The target is the TlpA family protein disulfide reductase from Leifsonia, and the binder is a nanobody. Both chains are numbered sequentially from their first residue.

Target sequence: MPNNKPALFYFFTASCSSCVTGAKSVGAGVAKAGSGVQAVAVDLDPGEPVNIINGFMQDVGNPPLSVVRDDGTLLKRFNVDALGLTMVLDRAGRVVYRGVDPSAAQTAQAIAAAGS

Starting nanobody sequence: QVQLVESGGGLVQAGGSLRLSCAVSGRVSSLGDMGWFRQAPGKEREFVATISGITNKTLYADSVKGRFTISRDTAKNMVFLQMNSLKIEDTALYYCAVDNDGKILSPSRLDVINYWGQGTQVTVSS

Co-folded model of the target and the binder:
């Protein structure tokens, strides 16, 4: 339950080739933050079955992000306009980082800023 | 394996219209960007139009704005280019392209395109 720490959202599809590298980088940044962030990987393609999504997550090393399938709600709510989009929210729900394909360092820095 | 097959090219008189189609086979994300490029003899391949798989926003080269319309049928995995008011300068080999990474295509980002078709010839005569 992400009620008292920063939240991170990573938006992808399993067919997005640059999302492989992006998920590894974001995952490394999340790993550095440990329990200081609630991190979610959001699959935006309603046509991707669970086994395909699971295969993608295995290919990127099962990073410490919970996986959800979006039914279009998160895409609209967060105005997602690119795959690899990464958003970090502080405890008040304010967006403190929004960027495409951040490095592990950029990801960790965004999480730290969101928690200070 | 992803394949792109263009059709609908041909010979047309200036002022005429053509509709190009691109059928996509294989696994491509419904959120992938699709677009059209063209190459005239002796020229570099140039951007024509793109449609975002995520936002459905379209972008056109200045030379075709108001004359060309890109659209897609996601259920059929097809993208189309309606070309009206054709000019002799539109003569070129037209390529369909897919960027499966959902990054916005631009004239300078040919290196991000995952898949290209083999092209369909459009020839505009006076």

Every structure and every outcome described here comes from a structure prediction model, not from a laboratory measurement.

### D to Q at position 101

Q: The first baseline is the starting nanobody, which the model cannot place on the target with confidence. D101 sits in CDR3, and its contacts are therefore unknown. What happens when this short, negatively charged side chain becomes the longer, neutral Q?

A: The candidate is inferior by the score, and the baseline stays as it is. Q101 has no reliable placement either, so there are no contacts to explain the loss. The mutation removes a charge and adds length, and this comparison cannot separate the two.

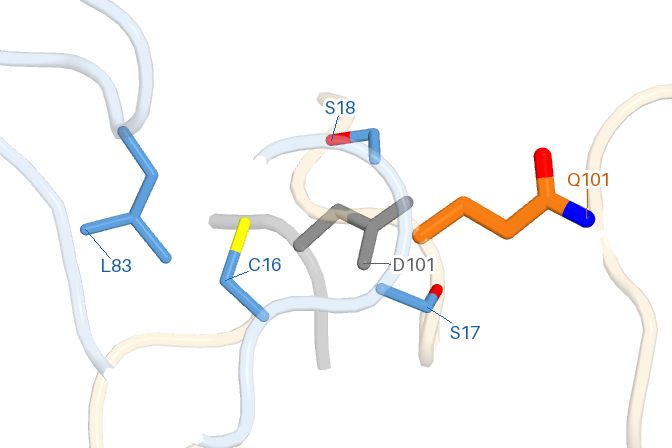
Close-up of D to Q at position 101, with the old side chain in gray, the new one in orange, and target residues C16, S17, S18 and L83 in blue. Dashes in these pictures mark polar contacts in a single prediction; the description keeps to bonds found in a majority of the models.

### G to A at position 102

Q: Next door in CDR3, G102 has no side chain, and its contacts are also unknown in the unplaced starting design. What does adding a single methyl group do?

A: The modelled interface improves, and A102 is carried forward into the baseline. The binder now has a confident predicted position. The backbone of A102 hydrogen-bonds with the backbone of target L83, and its methyl group rests against the same leucine. A small nonpolar contact with L83 probably helps, though the missing starting pose prevents a direct before-and-after comparison.

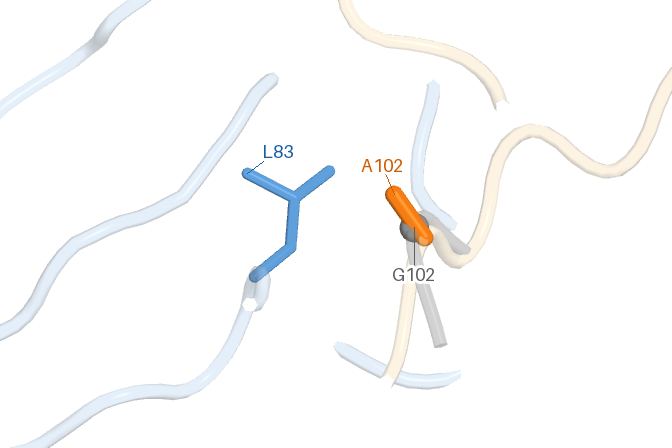
Close-up of G to A at position 102, with target residue L83.

### D to G at position 101

Q: With a pose to read, D101 of the binder turns out to touch target C16 and S18, and its side chain hydrogen-bonds to both the side chains and the backbone of S17 and S18. What if that side chain is removed altogether by a mutation to G?

A: This is predicted to be severely damaging, and D101 stays. The confident pose disappears, so G101 has no contacts to report. Glycine has no side chain with which to make those hydrogen bonds, which likely accounts for much of the loss.

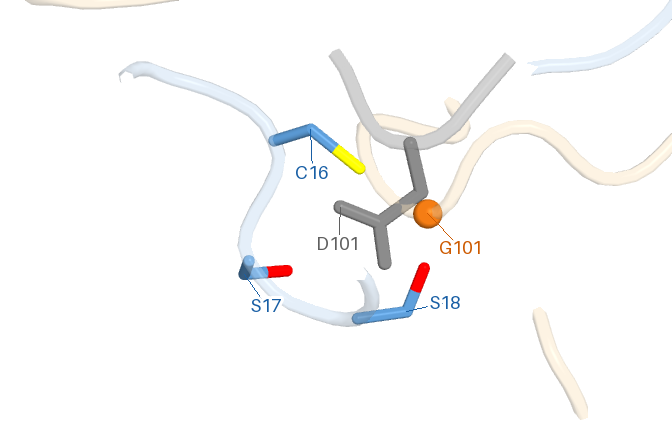
Close-up of D to G at position 101, with target residues C16, S17 and S18.

### L to R at position 31

Q: In CDR1, L31 packs against target L44. Can a long, positively charged R take its place?

A: The mutation is predicted to be tolerated, with the score about level, and L31 remains in the baseline. R31 reaches T13, L44 and D45 of the target, and its side chain hydrogen-bonds to the backbone of L44. Nearby, binder S30 gains a hydrogen bond to D45. The arginine is probably long enough to keep the leucine's contact, while its charge suits the acidic D45, yet these extra contacts bring no clear predicted gain.

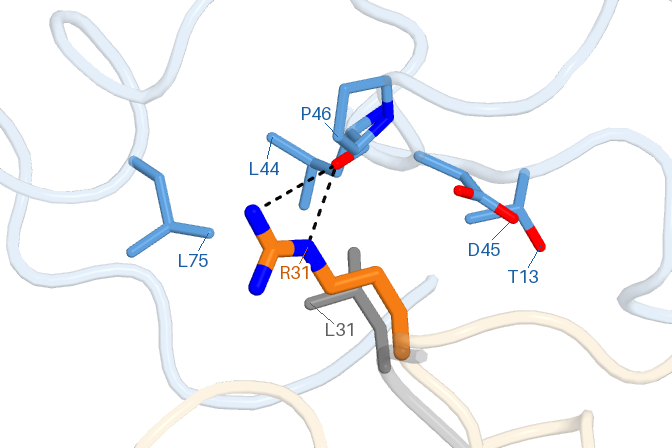
Close-up of L to R at position 31, with target residues T13, L44, D45, P46 and L75.

### A to L at position 102

Q: A102 touches L83 through its methyl group and pairs with it through the backbone. Would a larger nonpolar side chain, L, do more?

A: No; the candidate underperforms in silico by a wide margin, and A102 is kept. The confident pose is lost, along with any readable contact for L102. Since alanine is accepted here and leucine is not, the likeliest problem is bulk.

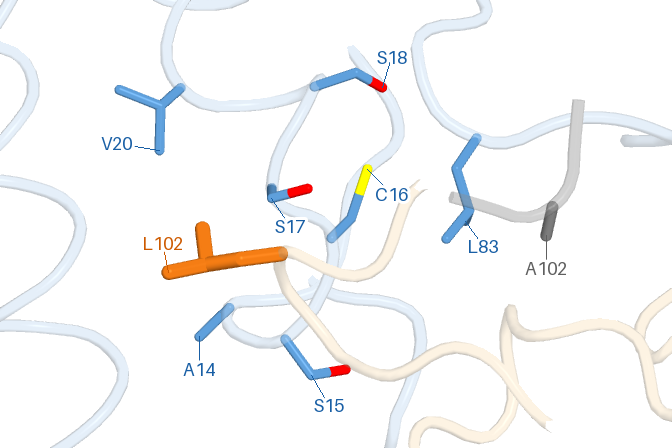
Close-up of A to L at position 102, with the variant laid onto the earlier design's pose beside target residues A14, S15, C16, S17, S18, V20 and L83.

### N to D at position 100 with K to M at position 103

Q: Two CDR3 mutations arrive together. N100 packs on target S15, while K103 forms a salt bridge with target D101 and uses its side chain to hydrogen-bond to S18 and the backbone of L83. What follows from making the first residue acidic and the second neutral?

A: The pair brings a large predicted loss, and neither mutation is carried forward. No confident pose survives for either new residue. Methionine cannot form the salt bridge that lysine makes, which may contribute, but this candidate does not show how the damage divides between the two positions.

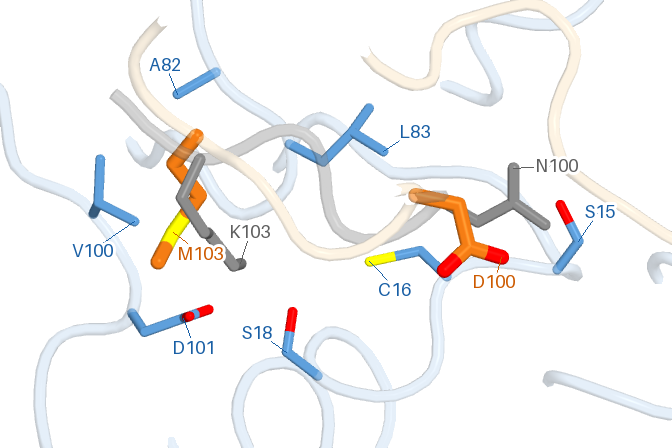
Close-up of N to D at position 100 and K to M at position 103, with target residues S15, C16, S18, A82, L83, V100 and D101.

### D to N at position 101

Q: Binder D101 still contacts C16 and S18 and hydrogen-bonds to S17 and S18. N has nearly the same size and shape but no charge. Is the charge essential?

A: Apparently not: the score barely moves, and D101 remains simply because there is no clear gain. N101 keeps its hydrogen bonds to the side chains of S17 and S18 and to the backbone of S18, though it loses the one to the backbone of S17 and the contact with C16. A short polar side chain seems to be enough to hold this serine pair.

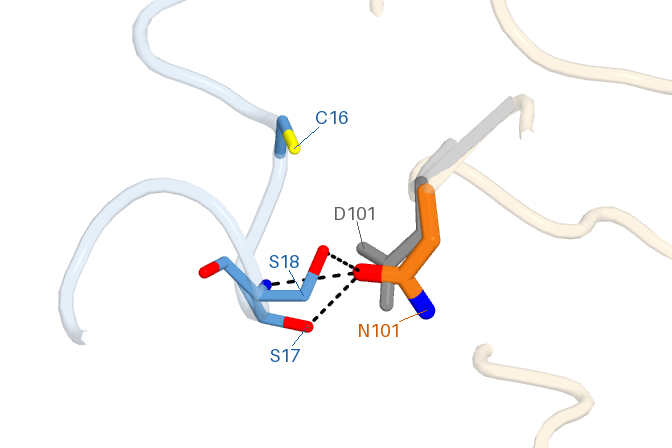
Close-up of D to N at position 101, with target residues C16, S17 and S18.

### N to Y at position 100

Q: N100 packs on target S15. Does a large aromatic residue, Y, make better use of the spot?

A: The two designs are nearly indistinguishable by the score, so N100 stays. Y100 packs on the same serine and gains no other steady contact. The added aromatic surface probably finds little extra to hold.

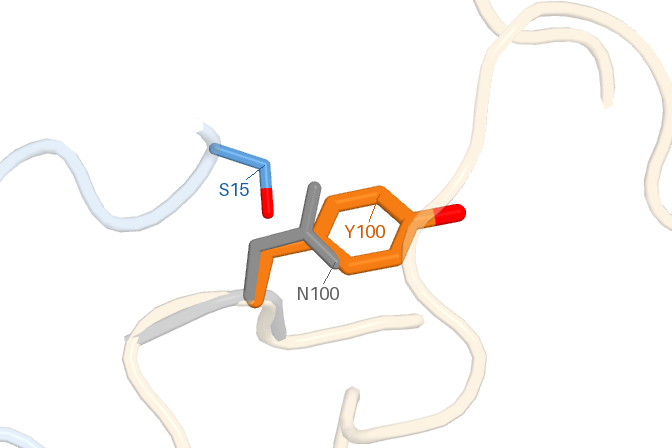
Close-up of N to Y at position 100, with target residue S15.

### S to F at position 29

Q: S29, in CDR1, hydrogen-bonds to the acidic D45 of the target. What if it becomes the bulky, nonpolar F?

A: The modelled interface deteriorates, and S29 is retained. F29 packs against T13, D45 and L83, so it touches more of the target than serine did. It cannot replace the side-chain hydrogen bond to D45, however, and that lost polar match is a plausible reason for the poorer result.

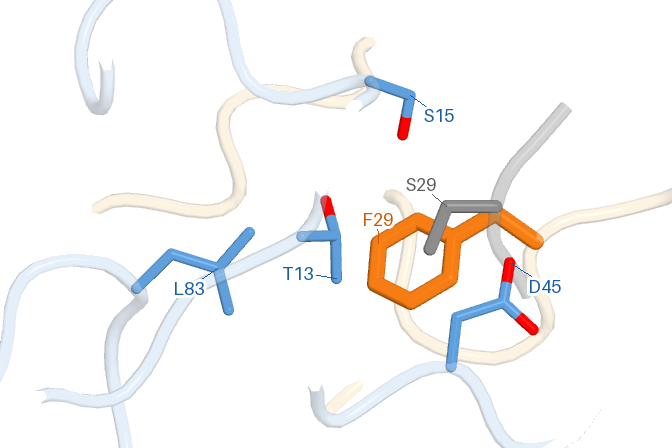
Close-up of S to F at position 29, with target residues T13, S15, D45 and L83.

### K to D at position 103

Q: K103 pairs with the target's own D101 and hydrogen-bonds to S18 and the backbone of L83. What does reversing its charge to D do?

A: It is predicted to be highly damaging, and K103 stays. The confident pose vanishes, leaving no contacts for D103. Replacing a positive partner with a negative one should turn attraction to target D101 into repulsion, a likely cause of the collapse.

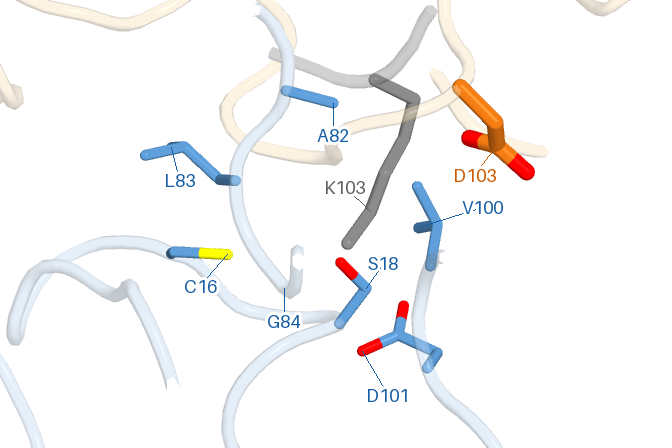
Close-up of K to D at position 103, with target residues C16, S18, A82, L83, G84, V100 and D101.

### N to L at position 100

Q: Position 100 returns, with N100 still packed on S15. This time the replacement is L, nonpolar but not aromatic. How does it compare?

A: It outperforms the baseline in silico, and L100 is carried forward. Its contacts are only light ones, with S15, C16 and L83, and S29 loses its hydrogen bond to D45. Leucine may suit the nonpolar part of this surface, but such slight contacts do not fully explain the gain.

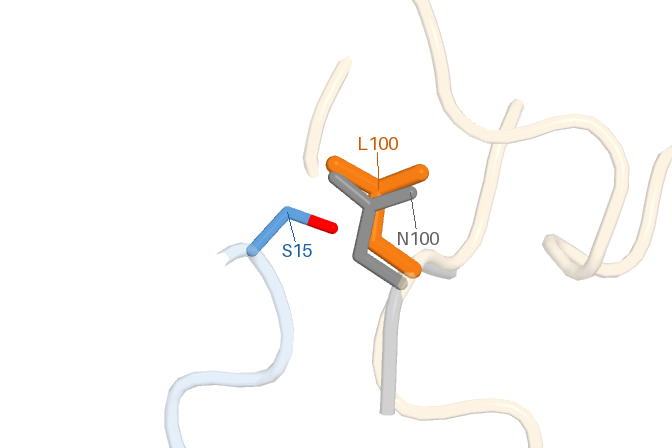
Close-up of N to L at position 100, with target residue S15.

### L to S at position 31

Q: L31 packs on target L44. If arginine can stand in for it, can the small, polar S?

A: It cannot, according to the model: the predicted loss is large, and L31 is kept. S31 has no confident placement. Serine is probably too short to supply the reach that both leucine and arginine offer.

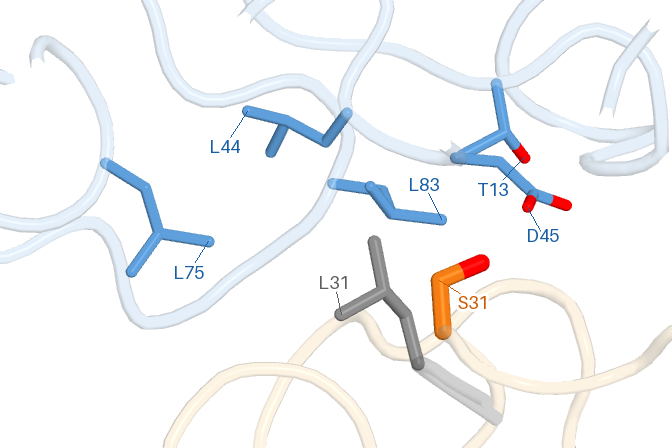
Close-up of L to S at position 31, with target residues T13, L44, D45, L75 and L83.

### L to E at position 100

Q: The newly adopted L100 lightly touches S15, C16 and L83. Will a negatively charged E serve in the same place?

A: The candidate is far inferior by the score, and L100 remains. E100 grazes the same three residues, but the backbone hydrogen bond between A102 and L83 is lost. A charged group with no evident charged partner among its contacts is probably a poor fit here.

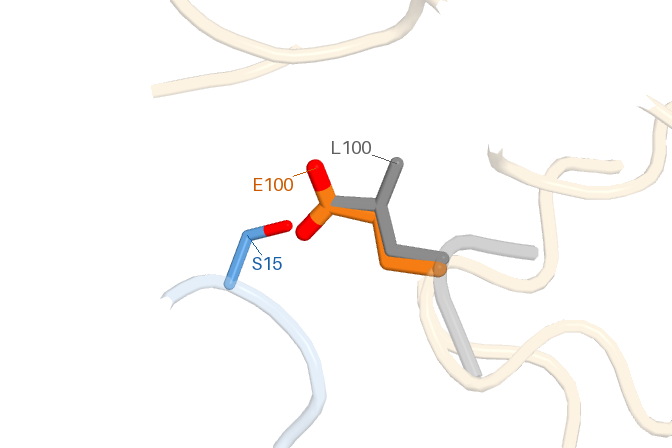
Close-up of L to E at position 100, with target residue S15.

### N to G at position 56

Q: N56 lies in CDR2 and has no lasting contact with the target. Does trimming it to G matter?

A: The mutation is predicted to be advantageous, and G56 joins the baseline. G56 makes no steady contact either, although S29 regains its hydrogen bond to D45 elsewhere. Glycine may let the loop adjust more freely, but the contacts do not establish why the score rises.

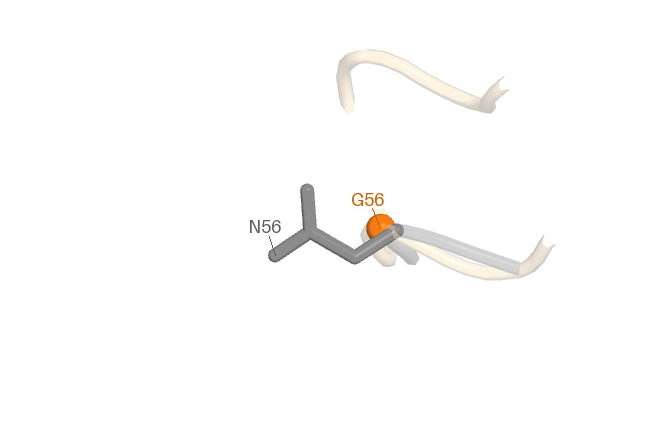
Close-up of N to G at position 56, where no target residue is close enough to be drawn.

### L to R at position 31, on the newer baseline

Q: L31 now packs on both L44 and D45. Does R fare differently against this updated design?

A: The result is again about even, so L31 stays. R31 contacts T13, L44, D45 and L75 and hydrogen-bonds through its side chain to the backbone of L44. Binder I54 gains a contact with V80, while R27 loses one with G47. These exchanges may roughly cancel out.

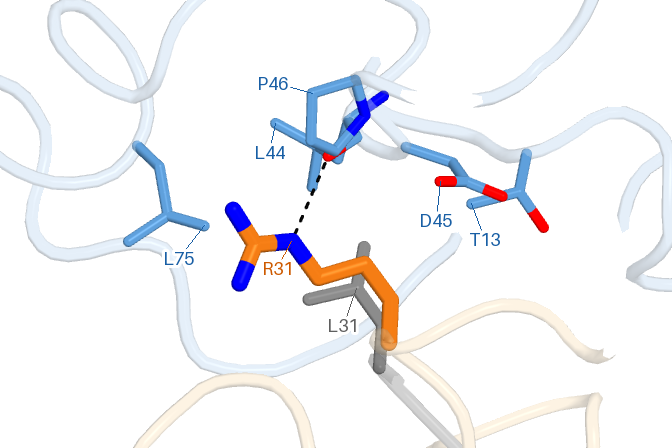
Close-up of L to R at position 31, with target residues T13, L44, D45, P46 and L75.

### L to R at position 31 with G to A at position 32

Q: The same arginine is now joined by A in place of G32, a neighbor with no steady target contact. L31 begins with its contacts to L44 and D45. What does the pair do?

A: Together they give a predicted gain, and both are carried forward. R31 makes the same contacts as it does alone, and A32 touches nothing steadily. I54 now packs on L75 as well as V80, while the R27 contact with G47 is again lost. Because R31 alone is neutral on this baseline, A32 appears to matter in its company, perhaps by making the loop less flexible than glycine does.

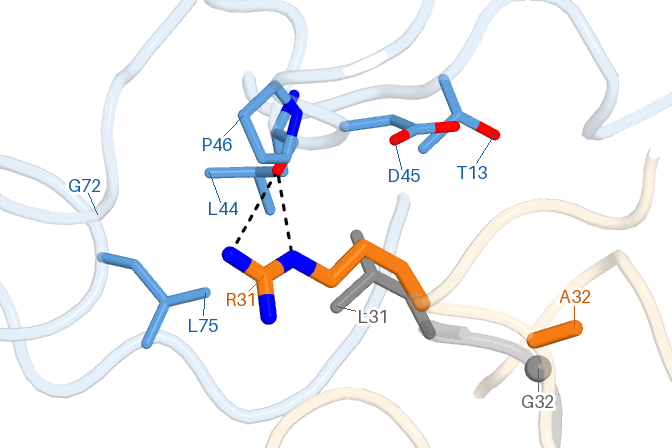
Close-up of L to R at position 31 and G to A at position 32, with target residues T13, L44, D45, P46, G72 and L75.

### D to F at position 101

Q: Binder D101 continues to contact C16 and S18 and to hydrogen-bond with S17 and S18. Can the large aromatic F hold this site instead?

A: The model predicts a severe loss, and D101 is kept. F101 has no confident placement. Its side chain cannot form hydrogen bonds like those of aspartate, and its bulk may add to the trouble.

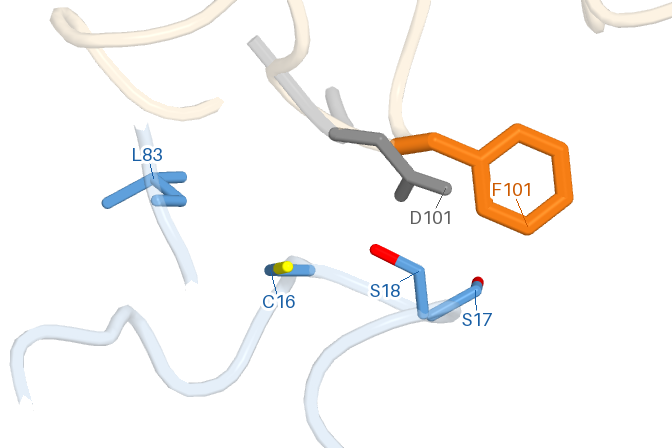
Close-up of D to F at position 101, with target residues C16, S17, S18 and L83.

### The final design and what this target wants

The best design overall is the baseline carrying R31, A32, G56, L100 and A102. It is far superior to the starting nanobody by the score, and its predicted pose is confident.

Final nanobody sequence: QVQLVESGGGLVQAGGSLRLSCAVSGRVSSRADMGWFRQAPGKEREFVATISGITGKTLYADSVKGRFTISRDTAKNMVFLQMNSLKIEDTALYYCAVDLDAKILSPSRLDVINYWGQGTQVTVSS

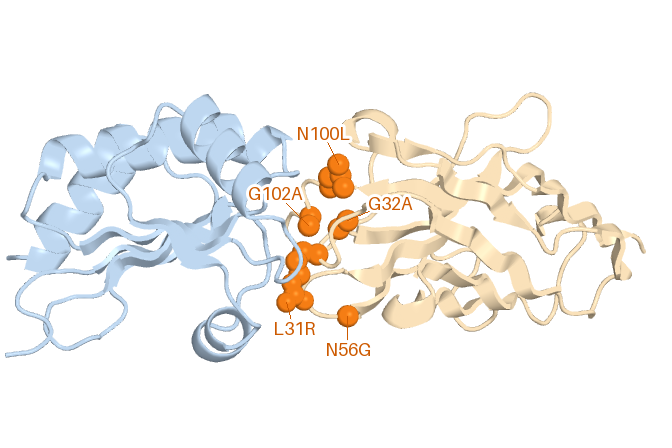
The whole final complex, with the target in pale blue, the nanobody in pale orange, and the side chains that differ from the start shown as orange spheres.

The predictions favor a CDR3 that matches the target closely. Position 101 needs a short side chain that can hydrogen-bond to S17 and S18: D and N score alike, while G, F and Q all fare worse. Position 102 wants to stay small beside L83, with A preferred over both G and L. Position 103 favors a positive charge facing target D101; D is strongly disfavored, and M fails only in company with another mutation. At position 100, L is preferred, N and Y are workable, and E is best avoided.

In CDR1, position 31 needs reach toward L44 and D45, which L and R provide and S does not. A polar S at position 29 suits D45 better than F. In the final model, R27 also forms a salt bridge with D45, and I54 in CDR2 packs across L75, V80, D81, A82 and L83, but neither residue is tested by mutation.

Positions without direct contact can matter too. G56 is favored, and A32 helps alongside R31, though its effect without R31 remains unknown. Whether any of these designs truly binds is still an open question.